# Mutating an antibody Fv against the thioredoxin domain of MAGT1

The starting design is an antibody Fv modelled against the thioredoxin domain of human MAGT1, an oligosaccharyltransferase subunit.

Target: WTNKRPVIRMNGDKFRRLVKAPPRNYSVIVMFTALQLHRQCVVCKQADEEFQILANSWRYSSAFTNRIFFAMVDFDEGSDVFQMLNMNSAPTFINFPAKGKPKRGDTYELQVRGFSAEQIARWIADRTD

Starting design: VH: QVQLVQSGAEVKKPGASVKVSCKASGYTFGTYAIHWVRQAPGQGLEWMGYISPVFSTIKYNEKFRGKATMTSDTSASTAYMELSSLRSDDTAVYYCARKDYSRNEFAYWGQGTTVTVSS VL: DIVMTQSPSTLSASVGDRVTITCKASQDIEDYLAWYQQKPGKAPKLLISDADDLESGVPSRFSGSGSGTEFTLTISSLQPDDFATYFCQQGLNYPLTFGQGTKLEIK

All structures and binding changes described here are computational predictions, not experimental observations. Binder residues are labelled heavy or light, and numbering runs sequentially along each chain.

Heavy CDR-H1 and CDR-H2 sit against the target's N88–A90 loop, with heavy T31 and A33 pairing with its backbone and heavy F55 lying between the loop and target F75 and F82. CDR-H3 reaches toward target T92 and T107, while acidic light-chain residues meet a basic patch formed by target K101, K103 and R104.

## Round 1: heavy T31I + heavy D100R + light E30Q

This combination is predicted to be severely damaging, and the starting design is kept. Originally, heavy T31 hydrogen-bonds to target Q111, while heavy D100 and light E30 form salt bridges with target R104 and K101, respectively. The mutant cannot be placed reliably, so its contacts are unknown. Removing acids and adding an arginine beside a basic patch plausibly causes repulsion.

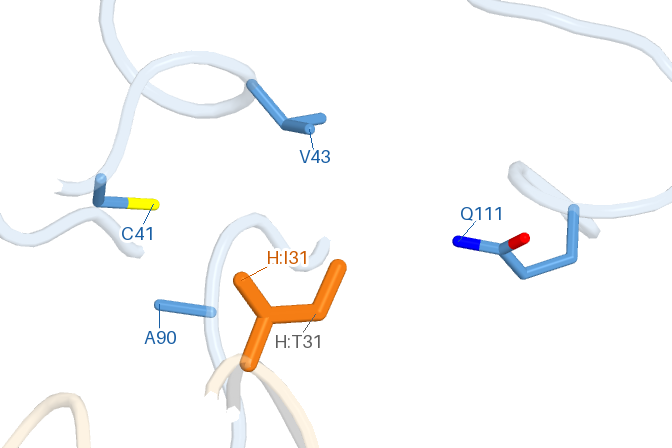
Heavy T31I near target C41, V43, A90 and Q111, with the old side chain gray, the new one orange and target residues blue. The close-ups each come from a single predicted structure, whose polar contacts are dashed; some don't hold up in repeat predictions, and the text doesn't count them.

## Round 2: heavy V54I

The mutation is predicted to be advantageous and gives the best design so far. Like valine, the isoleucine in CDR-H2 rests against target C41 and hydrogen-bonds through its backbone to target R39. These unchanged contacts do not explain the gain, though the extra carbon may fill the space better.

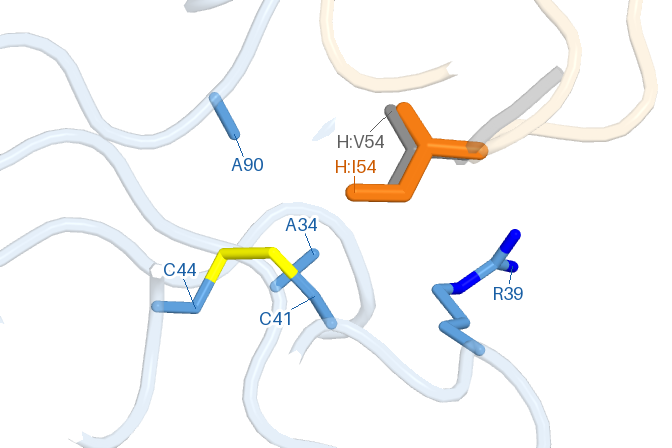
Heavy V54I with target A34, R39, C41 and C44.

## Round 3: heavy S102G

Glycine is predicted to be damaging here and is not kept. Both residues only graze the target from CDR-H3. Elsewhere, heavy Y32 and Y101 gain contacts with target E109, while light S49 loses its hydrogen bond to target R104. That loss or a more flexible loop could contribute, but the cause is unclear.

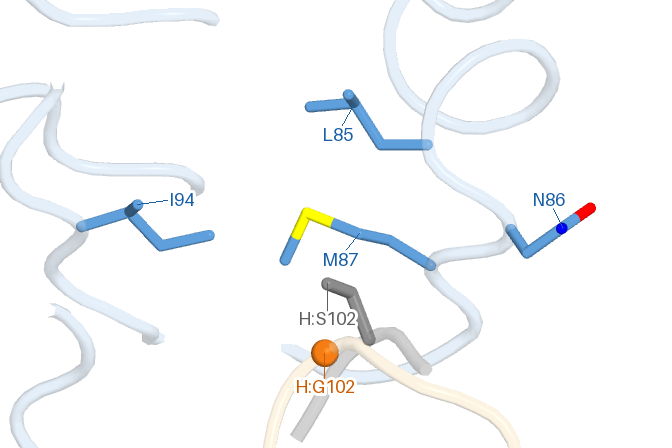
Heavy S102G near target L85, N86, M87 and I94.

## Round 4: heavy T31V + heavy Y101P + light D52E

These mutations are predicted to be tolerated, with no real change, and are set aside. Heavy V31 keeps the backbone pairing with target A90 but trades a hydrogen bond to target Q111 for packing against target V43. Heavy P101 meets target E109 where tyrosine met target T107, and light E52 only brushes target K103. Gains and losses may cancel.

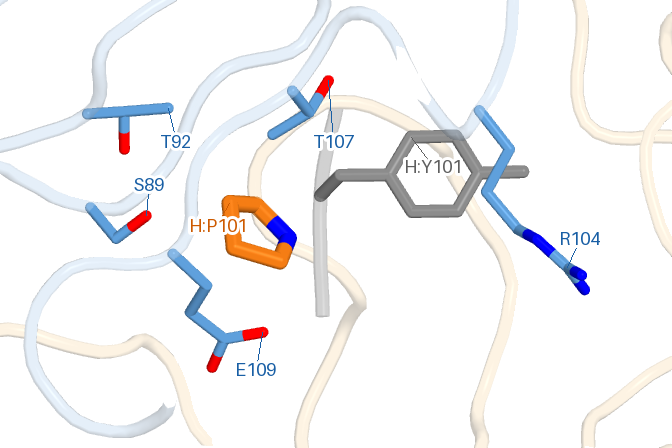
Heavy Y101P with target T92, T107 and E109.

## Round 5: heavy G30I + heavy Y32F + heavy K99T + heavy D100L

The predicted effect is damaging, so the round 2 design stays. Heavy I30 gains contact with target C41, and heavy F32 with target Q111. However, heavy T99 lacks the lysine's hydrogen bond to the target N86 backbone, heavy L100 gives up the salt bridge to target R104, and heavy T28 loses its hydrogen bonds to target Q111. The polar losses may outweigh the new packing.

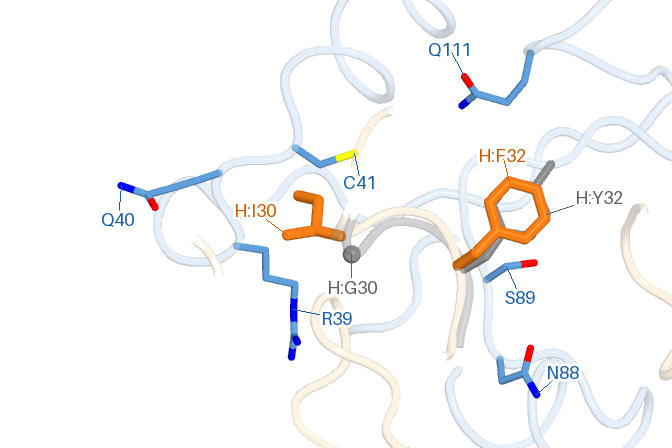
Heavy Y32F and G30I near target C41, S89 and Q111.

## Round 6: heavy Y32F

Alone, this mutation is predicted to be tolerated but neutral, and it is not adopted. The CDR-H1 ring lies against target S89 with or without its hydroxyl, which suggests the hydroxyl is dispensable. Nearby contacts shift, including loss of the hydrogen bond from heavy S52 to target N88.

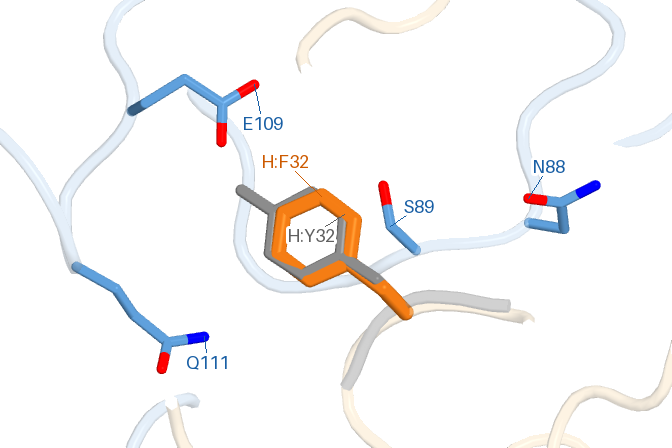
Heavy Y32F with target N88, S89, E109 and Q111.

## Round 7: heavy F55W + heavy R103W + light D31K

Together these are predicted to be severely damaging and are discarded. No dependable model of the complex emerges. Heavy F55 had nestled against target F75, F82 and N88–A90, where tryptophan may be too large. Light D31 had paired with target K101 and K103, which lysine would probably repel, and heavy R103 had hydrogen-bonded to the target P102 backbone. Their separate contributions are unknown.

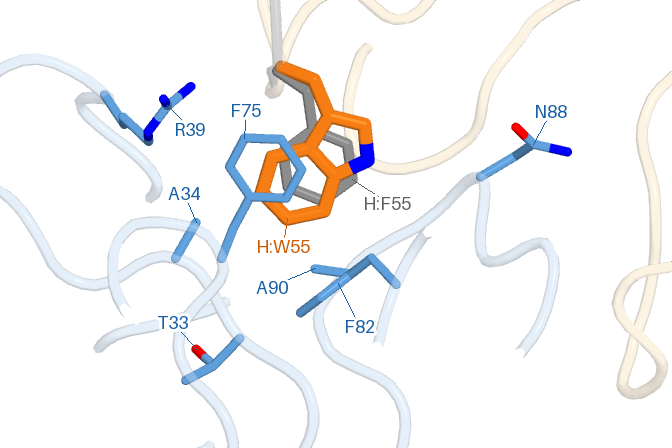
Heavy F55W among target A34, F75, F82, N88 and A90.

## Round 8: heavy D100F + heavy N104S + light S49E + light D50Y

The set is predicted to be tolerated without benefit and is not retained. Light E49, in the framework, replaces a hydrogen bond to target R104 with a salt bridge. This may offset the salt bridge and hydrogen bond that heavy D100 and light D50 made with the same residue. Heavy S104 makes no lasting contact, where asparagine made only a faint one.

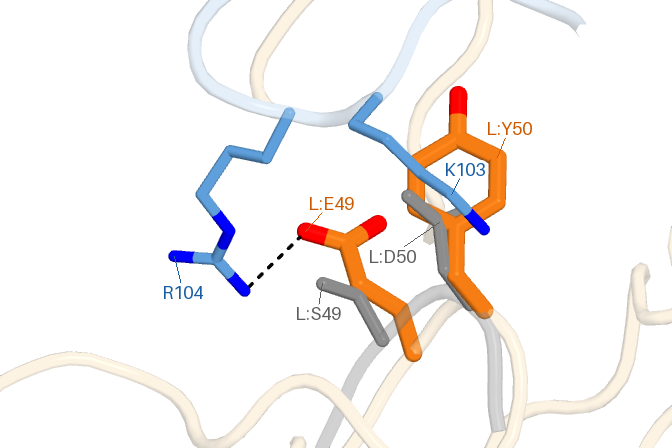
Light S49E and D50Y beside target K103 and R104.

## Round 9: heavy D100L + heavy Y101P + light L92Y

This trio is predicted to be advantageous and joins heavy V54I in the best design so far. Heavy L100 lies against target R104, giving up a salt bridge but removing a negative charge near target E109. Heavy P101 contacts target T92, T107 and E109, where tyrosine reached only T107. Light Y92 loses a backbone hydrogen bond to target N86.

A better-fitting CDR-H3 is a plausible explanation. Each heavy mutation appeared earlier in a set that brought no gain, however, so neither can be credited alone.

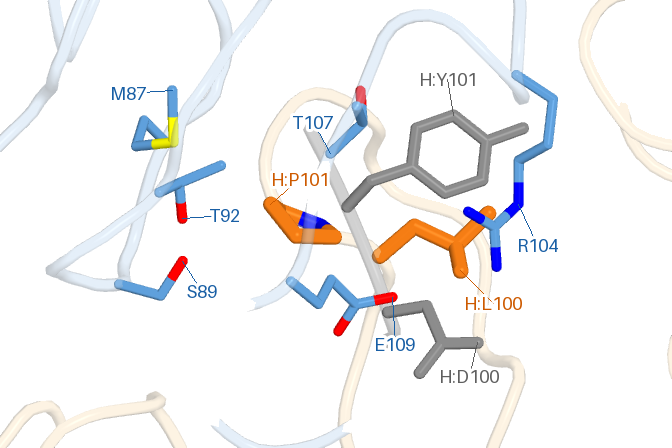
Heavy Y101P and D100L with target T92, R104, T107 and E109.

## Round 10: heavy Y32F + heavy P101I + light D53Y

Relative to the round 9 design, these mutations are predicted to be damaging and are dropped. Heavy I101 touches the same target residues as proline but may hold the loop less firmly. Heavy F32 loses the hydrogen bond that tyrosine now makes to target E109. Light Y53 still lies against target R104 but no longer bonds to its backbone, and the salt bridge from heavy R98 to target E109 disappears.

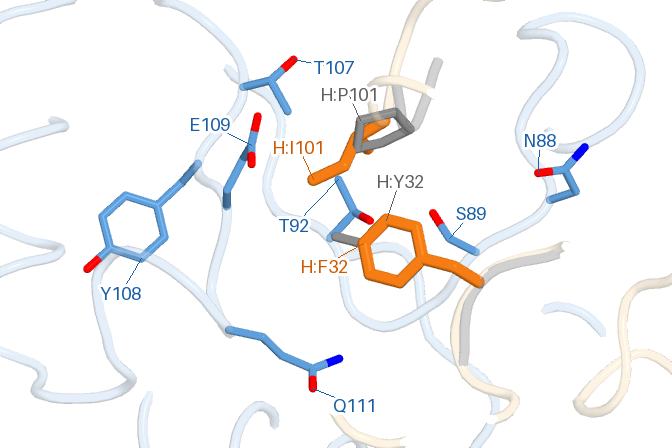
Heavy P101I and Y32F near target S89, T92, T107 and E109.

## Round 11: heavy K99T + heavy P101D + heavy S102G + light D53Y

A damaging effect is predicted, leaving the round 9 design in place. Heavy T99 loses the hydrogen bond to target N86, heavy G102 the packing against target M87, and light Y53 the hydrogen bond to target R104. Heavy D101 exchanges proline's packing for a hydrogen bond to the target L110 backbone, and its charge may sit poorly near target E109. As in round 5, heavy T28 loses its hydrogen bonds to target Q111.

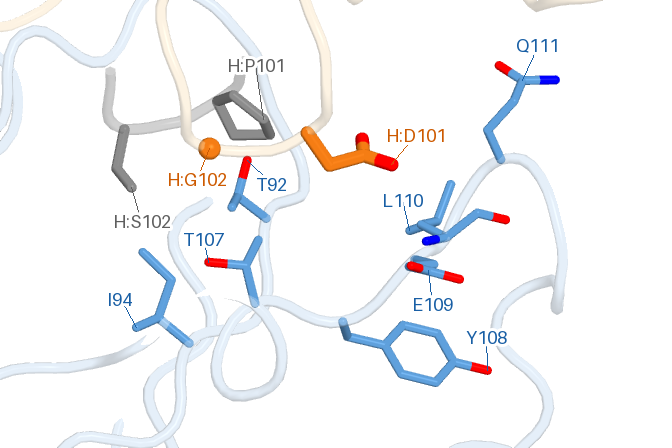
Heavy P101D and S102G with target T92, T107, E109 and L110.

## Round 12: heavy Y32F + heavy E105Y + light D53Y

These changes are predicted to be tolerated, with little net effect, and are not kept. Heavy F32 and light Y53 again retain packing while losing hydrogen bonds, and heavy position 105 has no stable contact before or after. The contrast with round 10 points toward heavy P101I as the liability there, although heavy E105Y prevents a clean comparison.

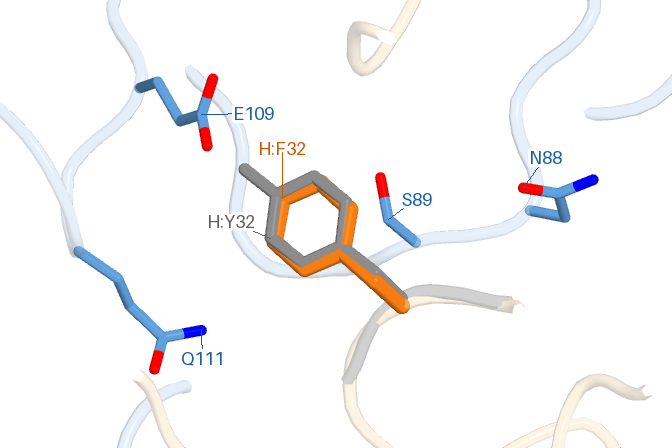
Heavy Y32F beside target S89, E109 and Q111.

## Round 13: heavy R103M

Methionine is predicted to be tolerated but no improvement, so arginine stays. In this background the CDR-H3 arginine only skims the target, whereas methionine settles against target R104. The level outcome suggests that this position does not need its charge.

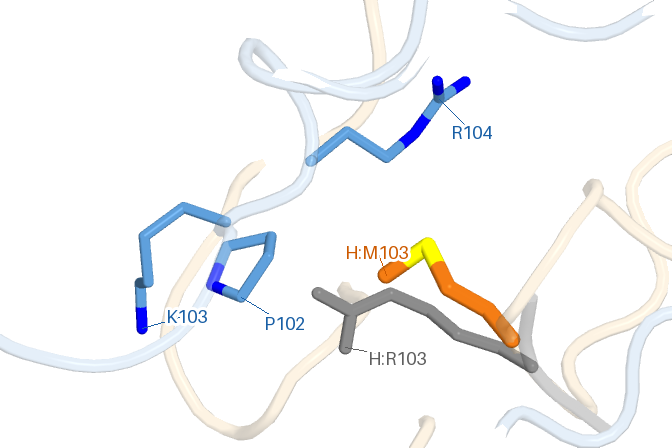
Heavy R103M with target P102, K103 and R104.

## Round 14: heavy G30I + heavy Y32F + heavy S102G + light D53Y

The combination is predicted to be advantageous and is carried forward. Heavy I30 reaches target C41, where glycine had no stable contact. Heavy F32 and light Y53 stay against target S89 and R104, respectively, despite losing hydrogen bonds, while heavy G102 loosens its contact with target M87. Elsewhere, heavy T31 gains packing against target A90, and light E30 regains its salt bridge to target K101.

Added CDR-H1 packing may explain the gain, but context evidently matters: heavy G30I belonged to a damaging set in round 5, and heavy S102G was damaging alone in round 3.

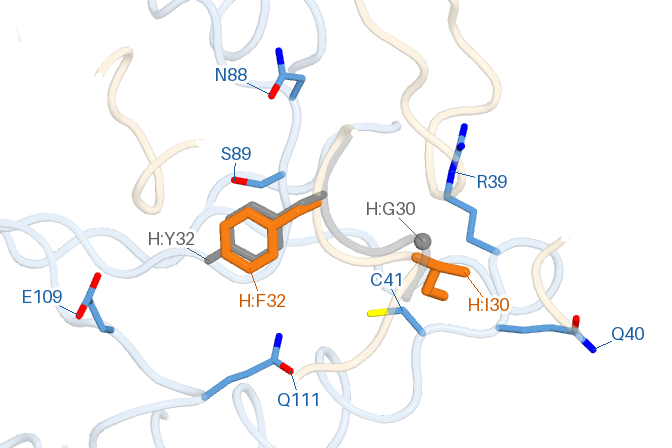
Heavy Y32F and G30I with target C41, S89, E109 and Q111.

## Final design and target preferences

The round 14 design is the best overall and is predicted to bind far better than the start. It carries heavy G30I + Y32F + V54I + D100L + Y101P + S102G and light D53Y + L92Y.

Final design: VH: QVQLVQSGAEVKKPGASVKVSCKASGYTFITFAIHWVRQAPGQGLEWMGYISPIFSTIKYNEKFRGKATMTSDTSASTAYMELSSLRSDDTAVYYCARKLPGRNEFAYWGQGTTVTVSS VL: DIVMTQSPSTLSASVGDRVTITCKASQDIEDYLAWYQQKPGKAPKLLISDADYLESGVPSRFSGSGSGTEFTLTISSLQPDDFATYFCQQGYNYPLTFGQGTKLEIK

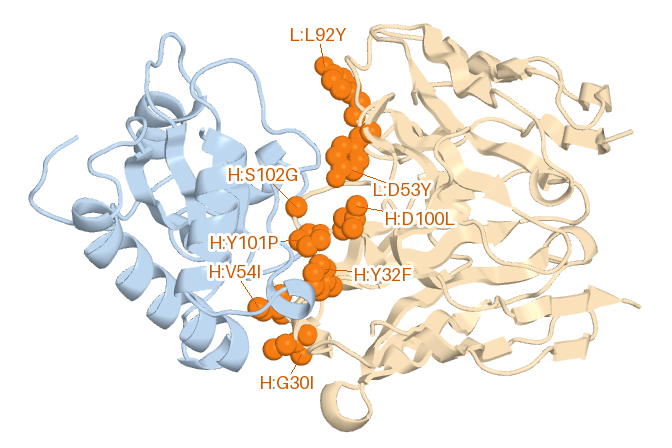
The final complex, with the target pale blue, the binder pale orange and side chains that differ from the start as orange spheres.

The predictions favor a binder that pairs with the target's N88–A90 backbone through heavy T31 and A33 and surrounds it with nonpolar side chains. These include phenylalanine at heavy 55, an aromatic ring at heavy 32, and isoleucines at heavy 54 and 30 beside target C41. Only heavy V54I shows a benefit in isolation. In CDR-H3, the favored designs combine leucine at heavy 100 with proline at heavy 101, against target R104, T107 and E109.

They also keep polar anchors: heavy T28 at target Q111, heavy K99 at target N86, and acidic light E30, D31 and E55 facing target K101, K103 and R104. On the evidence of combined mutations only, the predictions disfavor turning acids into bases near that patch, enlarging heavy F55, shortening heavy K99, and replacing heavy P101 with isoleucine or aspartate.